Minibinder variants against methylaspartate mutase subunit S

The target is methylaspartate mutase subunit S from Fusobacterium.

Target sequence: MQSQQYKILIGVIGEDIHETGNKIIAQILEHDGFEVINLGIQASPSSFVKYSKQENVTAIIVSSLYGRGKEDCKHLMKLFQEDSLFHPPIYLGGYLASPDENWKEVEDFYLKLGFTRVYKPGTPIEKTIADLREDLMIPCEVF

Starting binder sequence: PNFTPEEEEYLDALAFQVLTAGEGDFTGEQEDFNDDAFHYLKEKYGLTDDQLLDIIFERADEMQ

Folding the sequences together gives this model.
């Protein structure tokens, strides 16, 4: 287990056009020792389901930008629920809430959809990586 | 590569994006600027994504 290469599926759900953040997140994960399957920007809900199965990934990190995040994520989790296969843990980050929204209410909405953990806007990906390692019992071999 | 002073500012913005590893502002202006800076540097210097990302990450390490 400690010598095993772990595959992480990432992507930006919805219609966002900004590429650089997604590329940076992939590089951070690779530097942290993960194999990354990157759907890129404008990843469809169905592509997350398809590639998570095809690549037998260890975990999924979904980025959602403000706008249609709730609709896209509802569709994503509905597709996973309709799939008879077990799905890996799914972490949701990105610009999930505007400053005017109650974060607790937004967080509760996404957690009820079935996401493993949901992150307040501005949370660094390193927090997600630490949580992922904890949830999956993947040792940290830093030195 | 020998970057101009203006291009050094582009690299600083991109490196800061690495250090904050989160979303840009809710207006998207910083993300627009960073995407434009990334594309510009790639095209001007004939770099791949991986080559430019290596440069940006090295810069971010220097800023810590």
């Amino acid at each position: 287990m400690q010598s095993q290469q772990y595959k992480i599926l990432i992507g930006v759900i919805g219609e966002d056009i900004h590429e650089t953040g997604n590329k940076i997140i992939a590089q951070i994960l690779e530097h942290d020792g993960f194999e990354v399957i990157n759907l890129g920007i404008q990843a469809s809900p169905s592509s997350f389901v398809k590639y998570s199965k095809q690549e037998n990934v260890t975990a999924i990190i979904v980025s959602s930008l403000y706008g249609r995040g709730k609709e896209d994520c509802k569709h994503l989790m509905k597709l996973f629920q309709e799939d008879s296969l077990f799905h890996p843990p799914i972490y949701l980050g990105g610009y999930l809430a505007s400053p005017d929204e109650n974060w607790k209410e937004v967080e509760d909405f996404y957690l009820k959809l079935g996401f493993t953990r949901v992150y307040k806007p501005g949370t660094p990906i390193e927090k997600t990586i630490a949580d992922l390692r904890e949830d999956l019992m993947i040792p940290c071999e830093v030195f | 590569p020998n970057f101009t002073p203006e291009e050094e500012e582009y690299l600083d913005a991109l490196a800061f994006q690495v250090l904050t590893a989160g979303e840009g502002d809710f207006t998207g202006e910083q993300e627009d600027f960073n995407d434009d800076a990334f594309h510009y540097l790639k095209e001007k210097y004939g770099l791949t994504d991986d080559q430019l990302l290596d440069i940006i990450f090295e810069r971010a390490d220097e800023m810590q």

All structures and binding changes here are computed predictions, unconfirmed by measurement.

The first variant changes D to K at binder position 50, in helix 3, where the aspartate has no stable target contact. In the prediction, this mutation seems to help binding, and the variant becomes the reference, the design that the next mutations build on and are compared with. The lysine only grazes target Q27, so the gain may come from removing a negative charge.

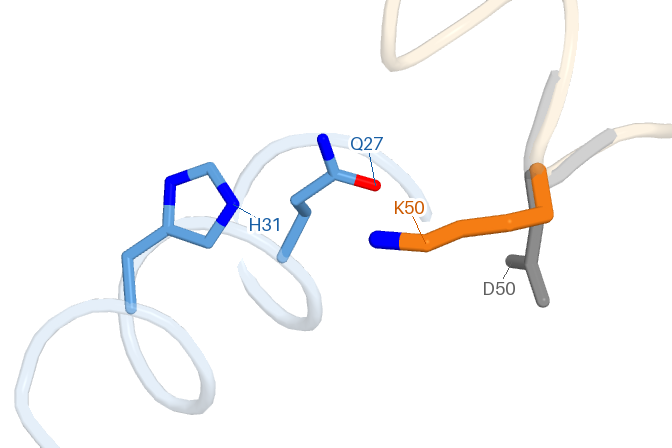
D to K at position 50 near target Q27 and H31, with the old side chain gray, the new one orange and target residues blue. The close-ups each come from a single predicted structure, whose polar contacts are dashed; some don't hold up in repeat predictions, and the text doesn't count them.

Also in helix 3, D to T at position 49 is paired with F to Y at position 57. Binder D49 forms a salt bridge with target K23, while F57 rests against target I24, Q27, I28 and H31. The binder is predicted to bind far less readily, and the reference stays. No reliable pose emerges, so the effects of losing the charge and adding the hydroxyl cannot be separated.

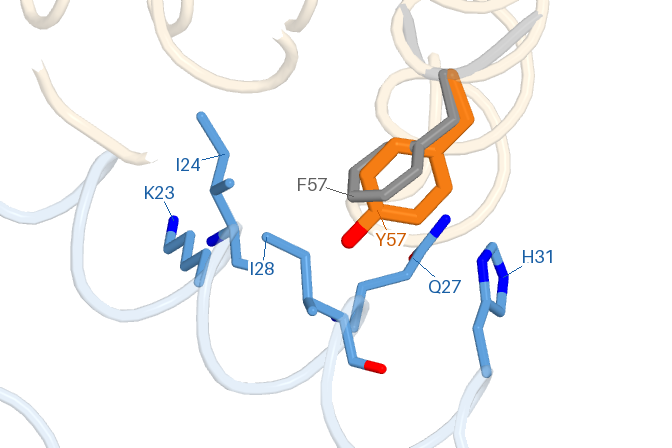
F to Y at position 57, overlaid on the reference pose, with target K23, I24, Q27, I28 and H31.

The next variant combines D to L at position 35 with K to Q at position 50. Binder D35, in helix 2, lies against target H18 and hydrogen-bonds to T20 and the backbone of E19 and T20; binder K50 grazes target Q27. The modelled association deteriorates sharply, and neither mutation is kept. The binder cannot be placed with confidence, possibly because leucine cannot make the aspartate's hydrogen bonds.

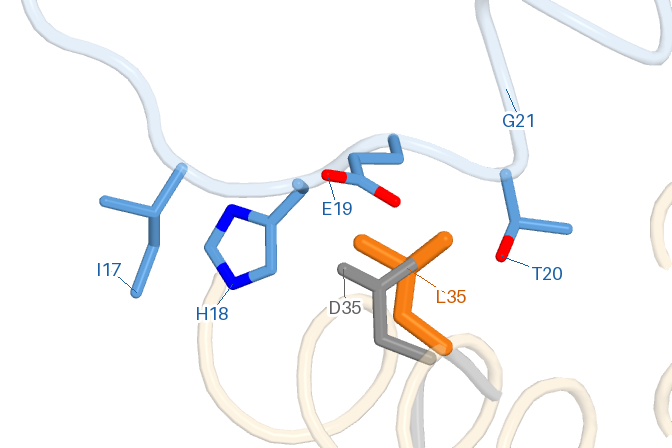
D to L at position 35, overlaid on the reference pose, with target I17 through G21.

F to Q at position 57 removes the ring that covers target I24, Q27, I28 and H31. With this mutation alone, contact with the target is expected to weaken greatly, so the reference stands. Glutamine only brushes target Q27 and I28, although binder L53 gains target I24. A flexible polar side chain seems a poor match for this partly hydrophobic patch.

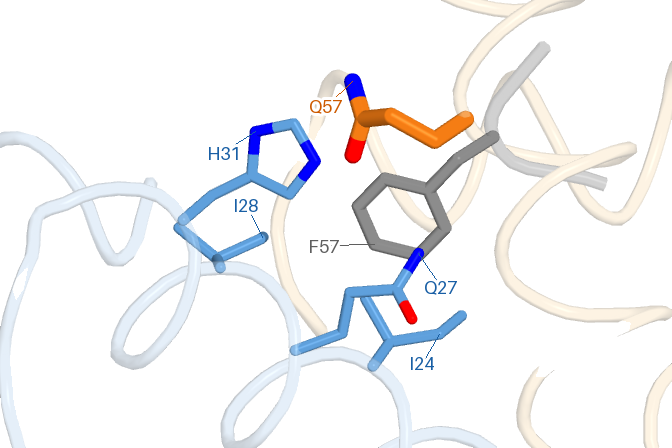
F to Q at position 57, with target I24, Q27, I28 and H31.

D to I at loop position 25 and I to M at position 56, in helix 3, replace two residues without lasting target contacts. The pair is predicted to help binding and enters the reference. Binder I25 now meets target G122, and M56 reaches target I24, as does L53. Binder Q17 gains target T20 as F38 loses it, and binder E31 adds a hydrogen bond to target H18. Extra nonpolar packing is the likely benefit, though neither mutation can be credited separately.

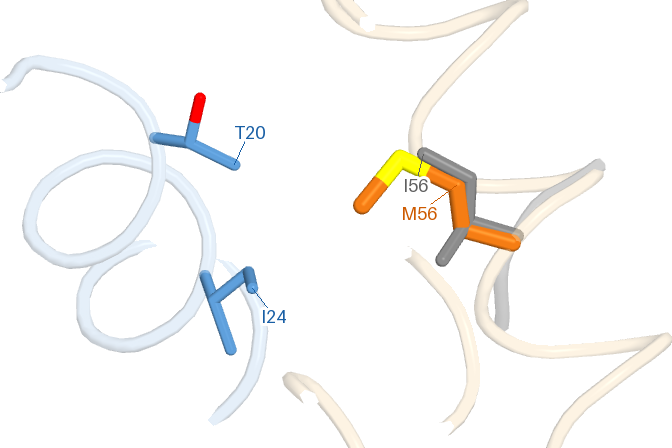
I to M at position 56, with target T20 and I24.

G to W at loop position 24 comes with D to L at position 54, in helix 3. The glycine skims target G94, Y95, P121 and G122, and the aspartate hydrogen-bonds to target Q27. The modelled binder binds much less readily, and both mutations are dropped. Tryptophan reaches target I61, G93, G94 and I125, but leucine loses the Q27 bond and binder A21 loses its backbone bond to target I125. The bulky ring may displace the loop, at a cost the new contacts do not repay.

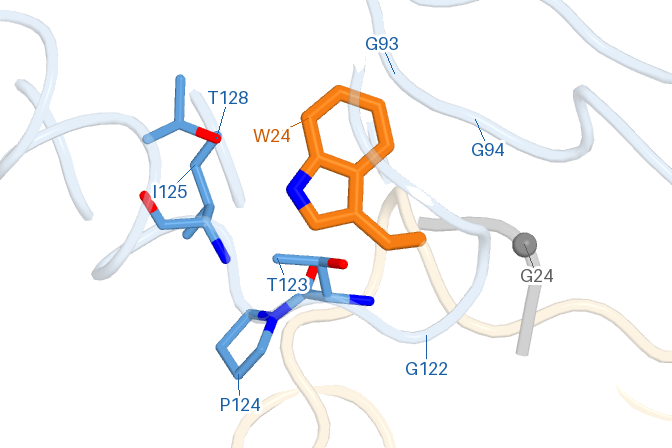
G to W at position 24, with target G93, G94, G122 through I125, and T128.

F to Y at position 57, now alone, adds a hydroxyl to the ring lying on target I24, Q27, I28 and H31. The predicted association deteriorates severely, and the reference keeps phenylalanine. Tyrosine retains only target H31, suggesting that the hydroxyl cannot be accommodated without moving the ring off the isoleucines.

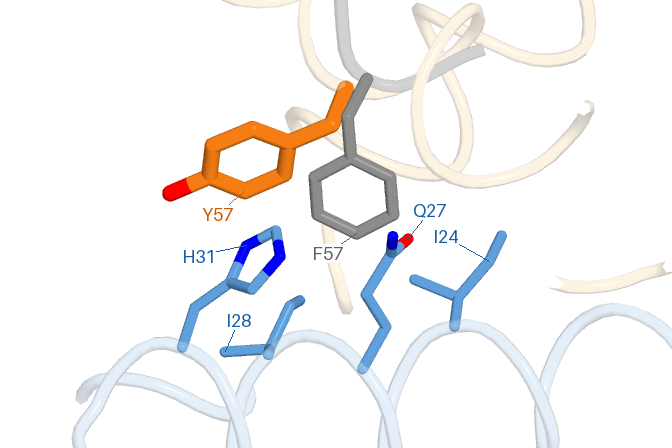
F to Y at position 57, with target I24, Q27, I28 and H31.

Another variant makes I to K at position 25, which touches target G122, and F to I at position 57, on the patch around target I24 and I28. Contact with the target is expected to weaken, and the reference is unchanged. Lysine still meets target G122, but binder I57 holds only target Q27 and H31. Hydrophobicity alone may be insufficient without the ring's reach and shape, although the lysine could also contribute.

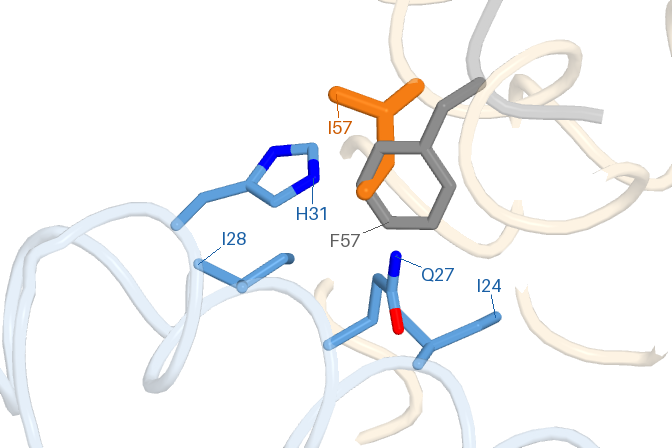
F to I at position 57, with target I24, Q27, I28 and H31.

F to R at position 38, in helix 2, and F to S at position 57 replace the rings lying on target K23 and the I24 and I28 patch, respectively. The pair is predicted to hurt binding badly and is set aside. There is no dependable pose, but arginine could repel target K23, and serine is probably too small and polar to cover the patch.

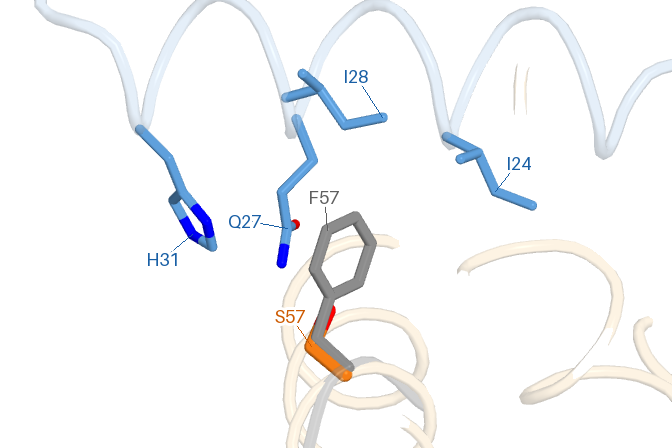
F to S at position 57, overlaid on the reference pose, with target I24, Q27, I28 and H31.

Q to M at position 17, in helix 1, accompanies A to Y at loop position 21. The glutamine touches target T20 and I24, and the alanine shares a backbone hydrogen bond with target I125. The binder is predicted to bind about as before, so the reference stays. Those contacts all survive, and tyrosine adds target G21 and I25 without evident net benefit. Position 21 may be tolerant because its hydrogen bond needs only the backbone.

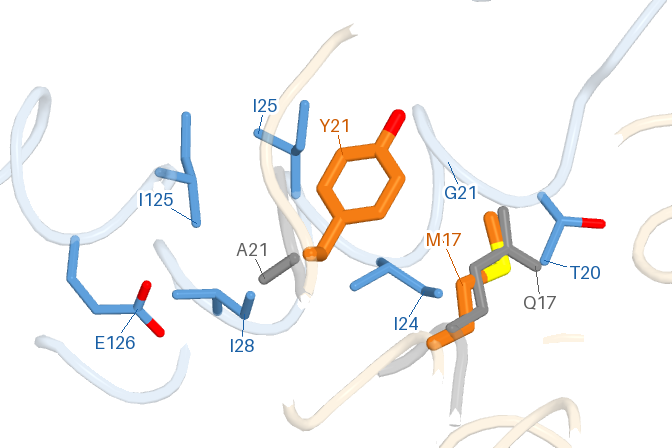
A to Y at position 21 and Q to M at position 17, with target T20, G21, I24, I25, I28, I125 and E126.

D to I at position 49 replaces the salt-bridge partner of target K23. The computed association deteriorates steeply, and the mutation is rejected. No trustworthy pose results, but this single change suggests that the charge pair is an important anchor.

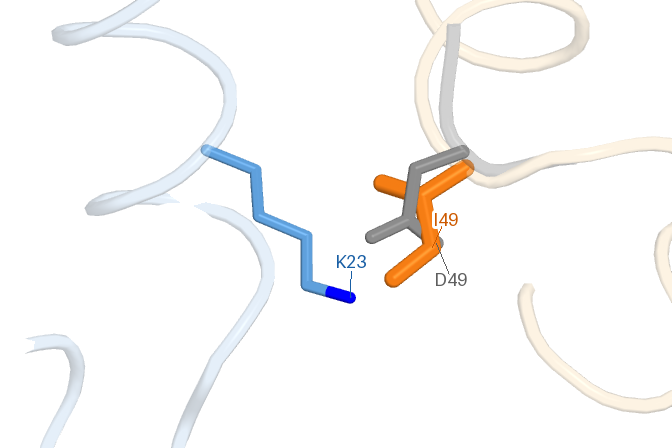
D to I at position 49, overlaid on the reference pose, with target K23.

H to F at position 39, in helix 2, is combined with F to K at position 57. The histidine hydrogen-bonds to target E19, and the original ring at 57 spans target I24, Q27, I28 and H31. In the model, contact with the target should weaken, and neither mutation carries forward. Binder F39 finds no stable partner and K57 keeps only target H31; either loss could explain the decline.

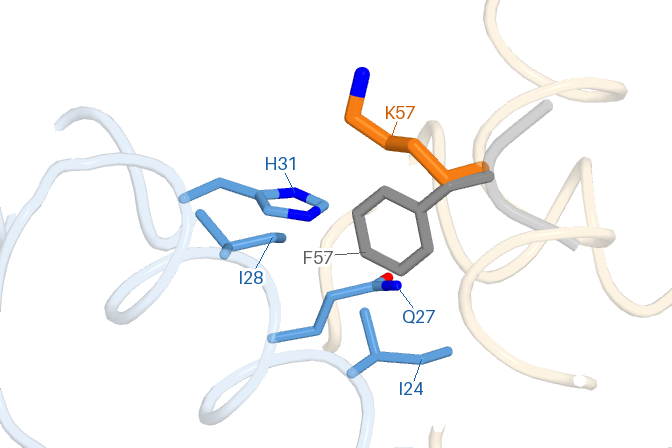
F to K at position 57, with target I24, Q27, I28 and H31.

E to F at loop position 23 comes with F to Y at position 33, in helix 2. The glutamate touches target I25, G93 and G94, hydrogen-bonds to S63 and shares a backbone bond with G122; binder F33 has no persistent contact. The pair is predicted to help binding and joins the reference. Binder F23 settles among target I61, G93, G94, Y119, I125 and T128, with backbone bonds to G122 and T123. Binder Y33 stays off the target, so filling this largely nonpolar pocket is the likelier cause, though it is not isolated.

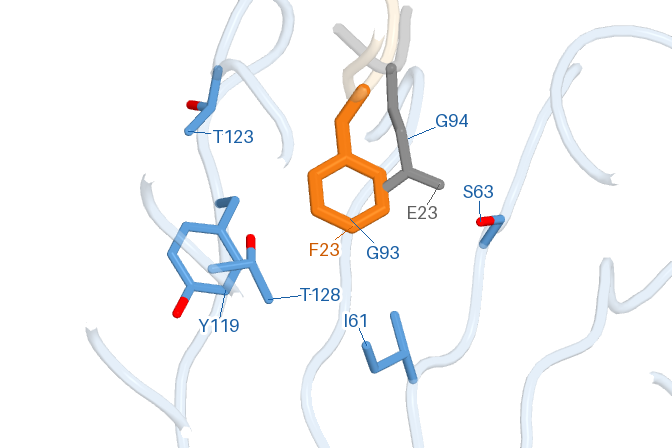
E to F at position 23, with target I61, S63, G93, G94, Y119, T123 and T128.

D to S at position 35 and K to Q at position 50 alter the hydrogen-bond partner of target E19 and T20 and the lysine grazing target Q27. The binder is expected to bind far less readily, and the reference stands. Its placement is uncertain, but serine, though polar, probably lacks the reach and charge to replace the aspartate.

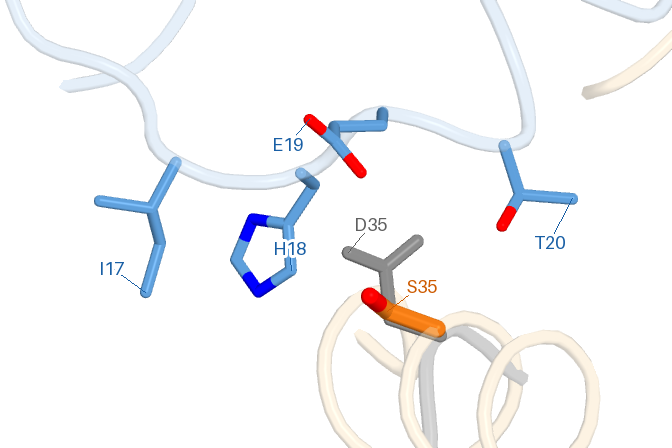
D to S at position 35, overlaid on the reference pose, with target I17 through T20.

D to T at position 32, in helix 2, is also paired with K to Q at position 50. The aspartate hydrogen-bonds to target H18, and the lysine lightly touches target Q27. The modelled association seems to hold, leaving the reference in place. Threonine keeps the H18 bond, and glutamine makes one to Q27. Tolerance of glutamine here points to position 35 as the main problem in both variants that changed it.

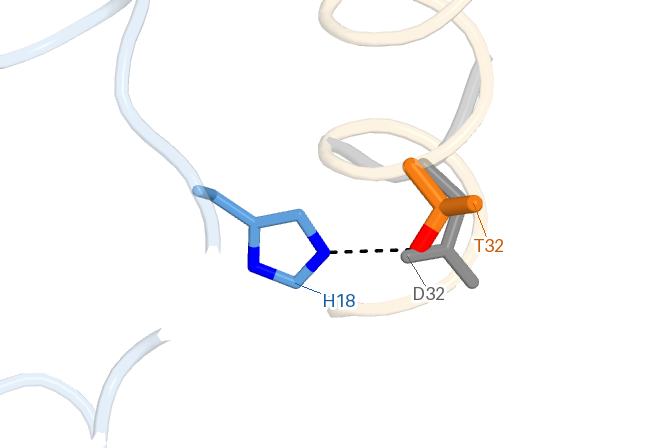
D to T at position 32, with target H18.

F to W at position 23 enlarges the ring in the pocket lined by target I61, Y119 and I125, while Y to F at position 33 reverts a residue outside the interface. Contact with the target is predicted to weaken, and the variant is not kept. Tryptophan stays in the pocket but loses target Y119 and the backbone bonds to G122 and T123. Its bulk probably shifts the loop, although an effect of position 33 cannot be excluded.

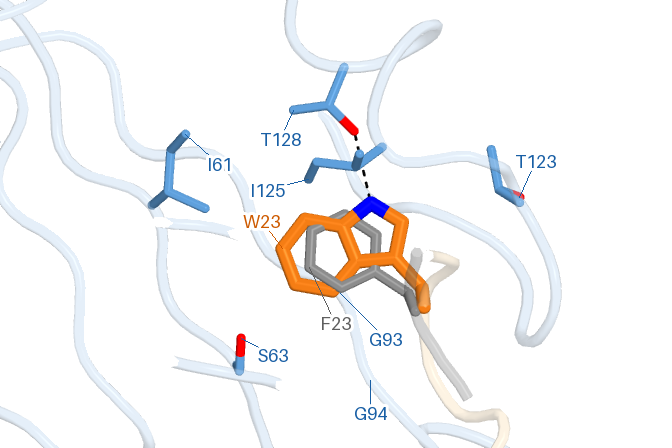
F to W at position 23, with target I61, S63, G93, G94, T123, I125 and T128.

The best design overall differs from the start by carrying F23, I25, Y33, K50 and M56. It is predicted to bind far better, with a confidently modelled interface.

Final binder sequence: PNFTPEEEEYLDALAFQVLTAGFGIFTGEQEDYNDDAFHYLKEKYGLTDKQLLDIMFERADEMQ

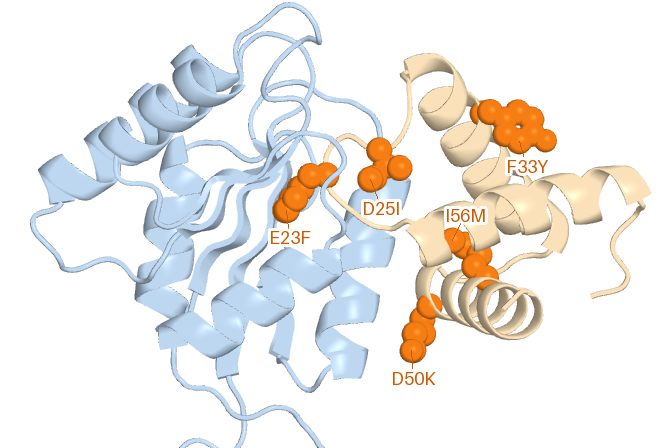
The final complex, with the target pale blue, the binder pale orange and side chains that differ from the start as orange spheres.

The predictions favor a binder with three anchors: aspartate at 35 for target T20 and the neighboring backbone, aspartate at 49 for target K23, and phenylalanine at 57 across target I24 and I28. On the evidence of paired mutations, they also favor phenylalanine at 23 in the pocket by target I61, and nonpolar side chains at 25 and 56. Lysine or glutamine suits binder position 50, and positions 17, 21 and 32 allow some latitude. They argue against removing either anchoring carboxylate or replacing F57, even with tyrosine, and, less certainly, against tryptophan at 23 or 24, where bulk appears to cost the loop backbone hydrogen bonds to the target.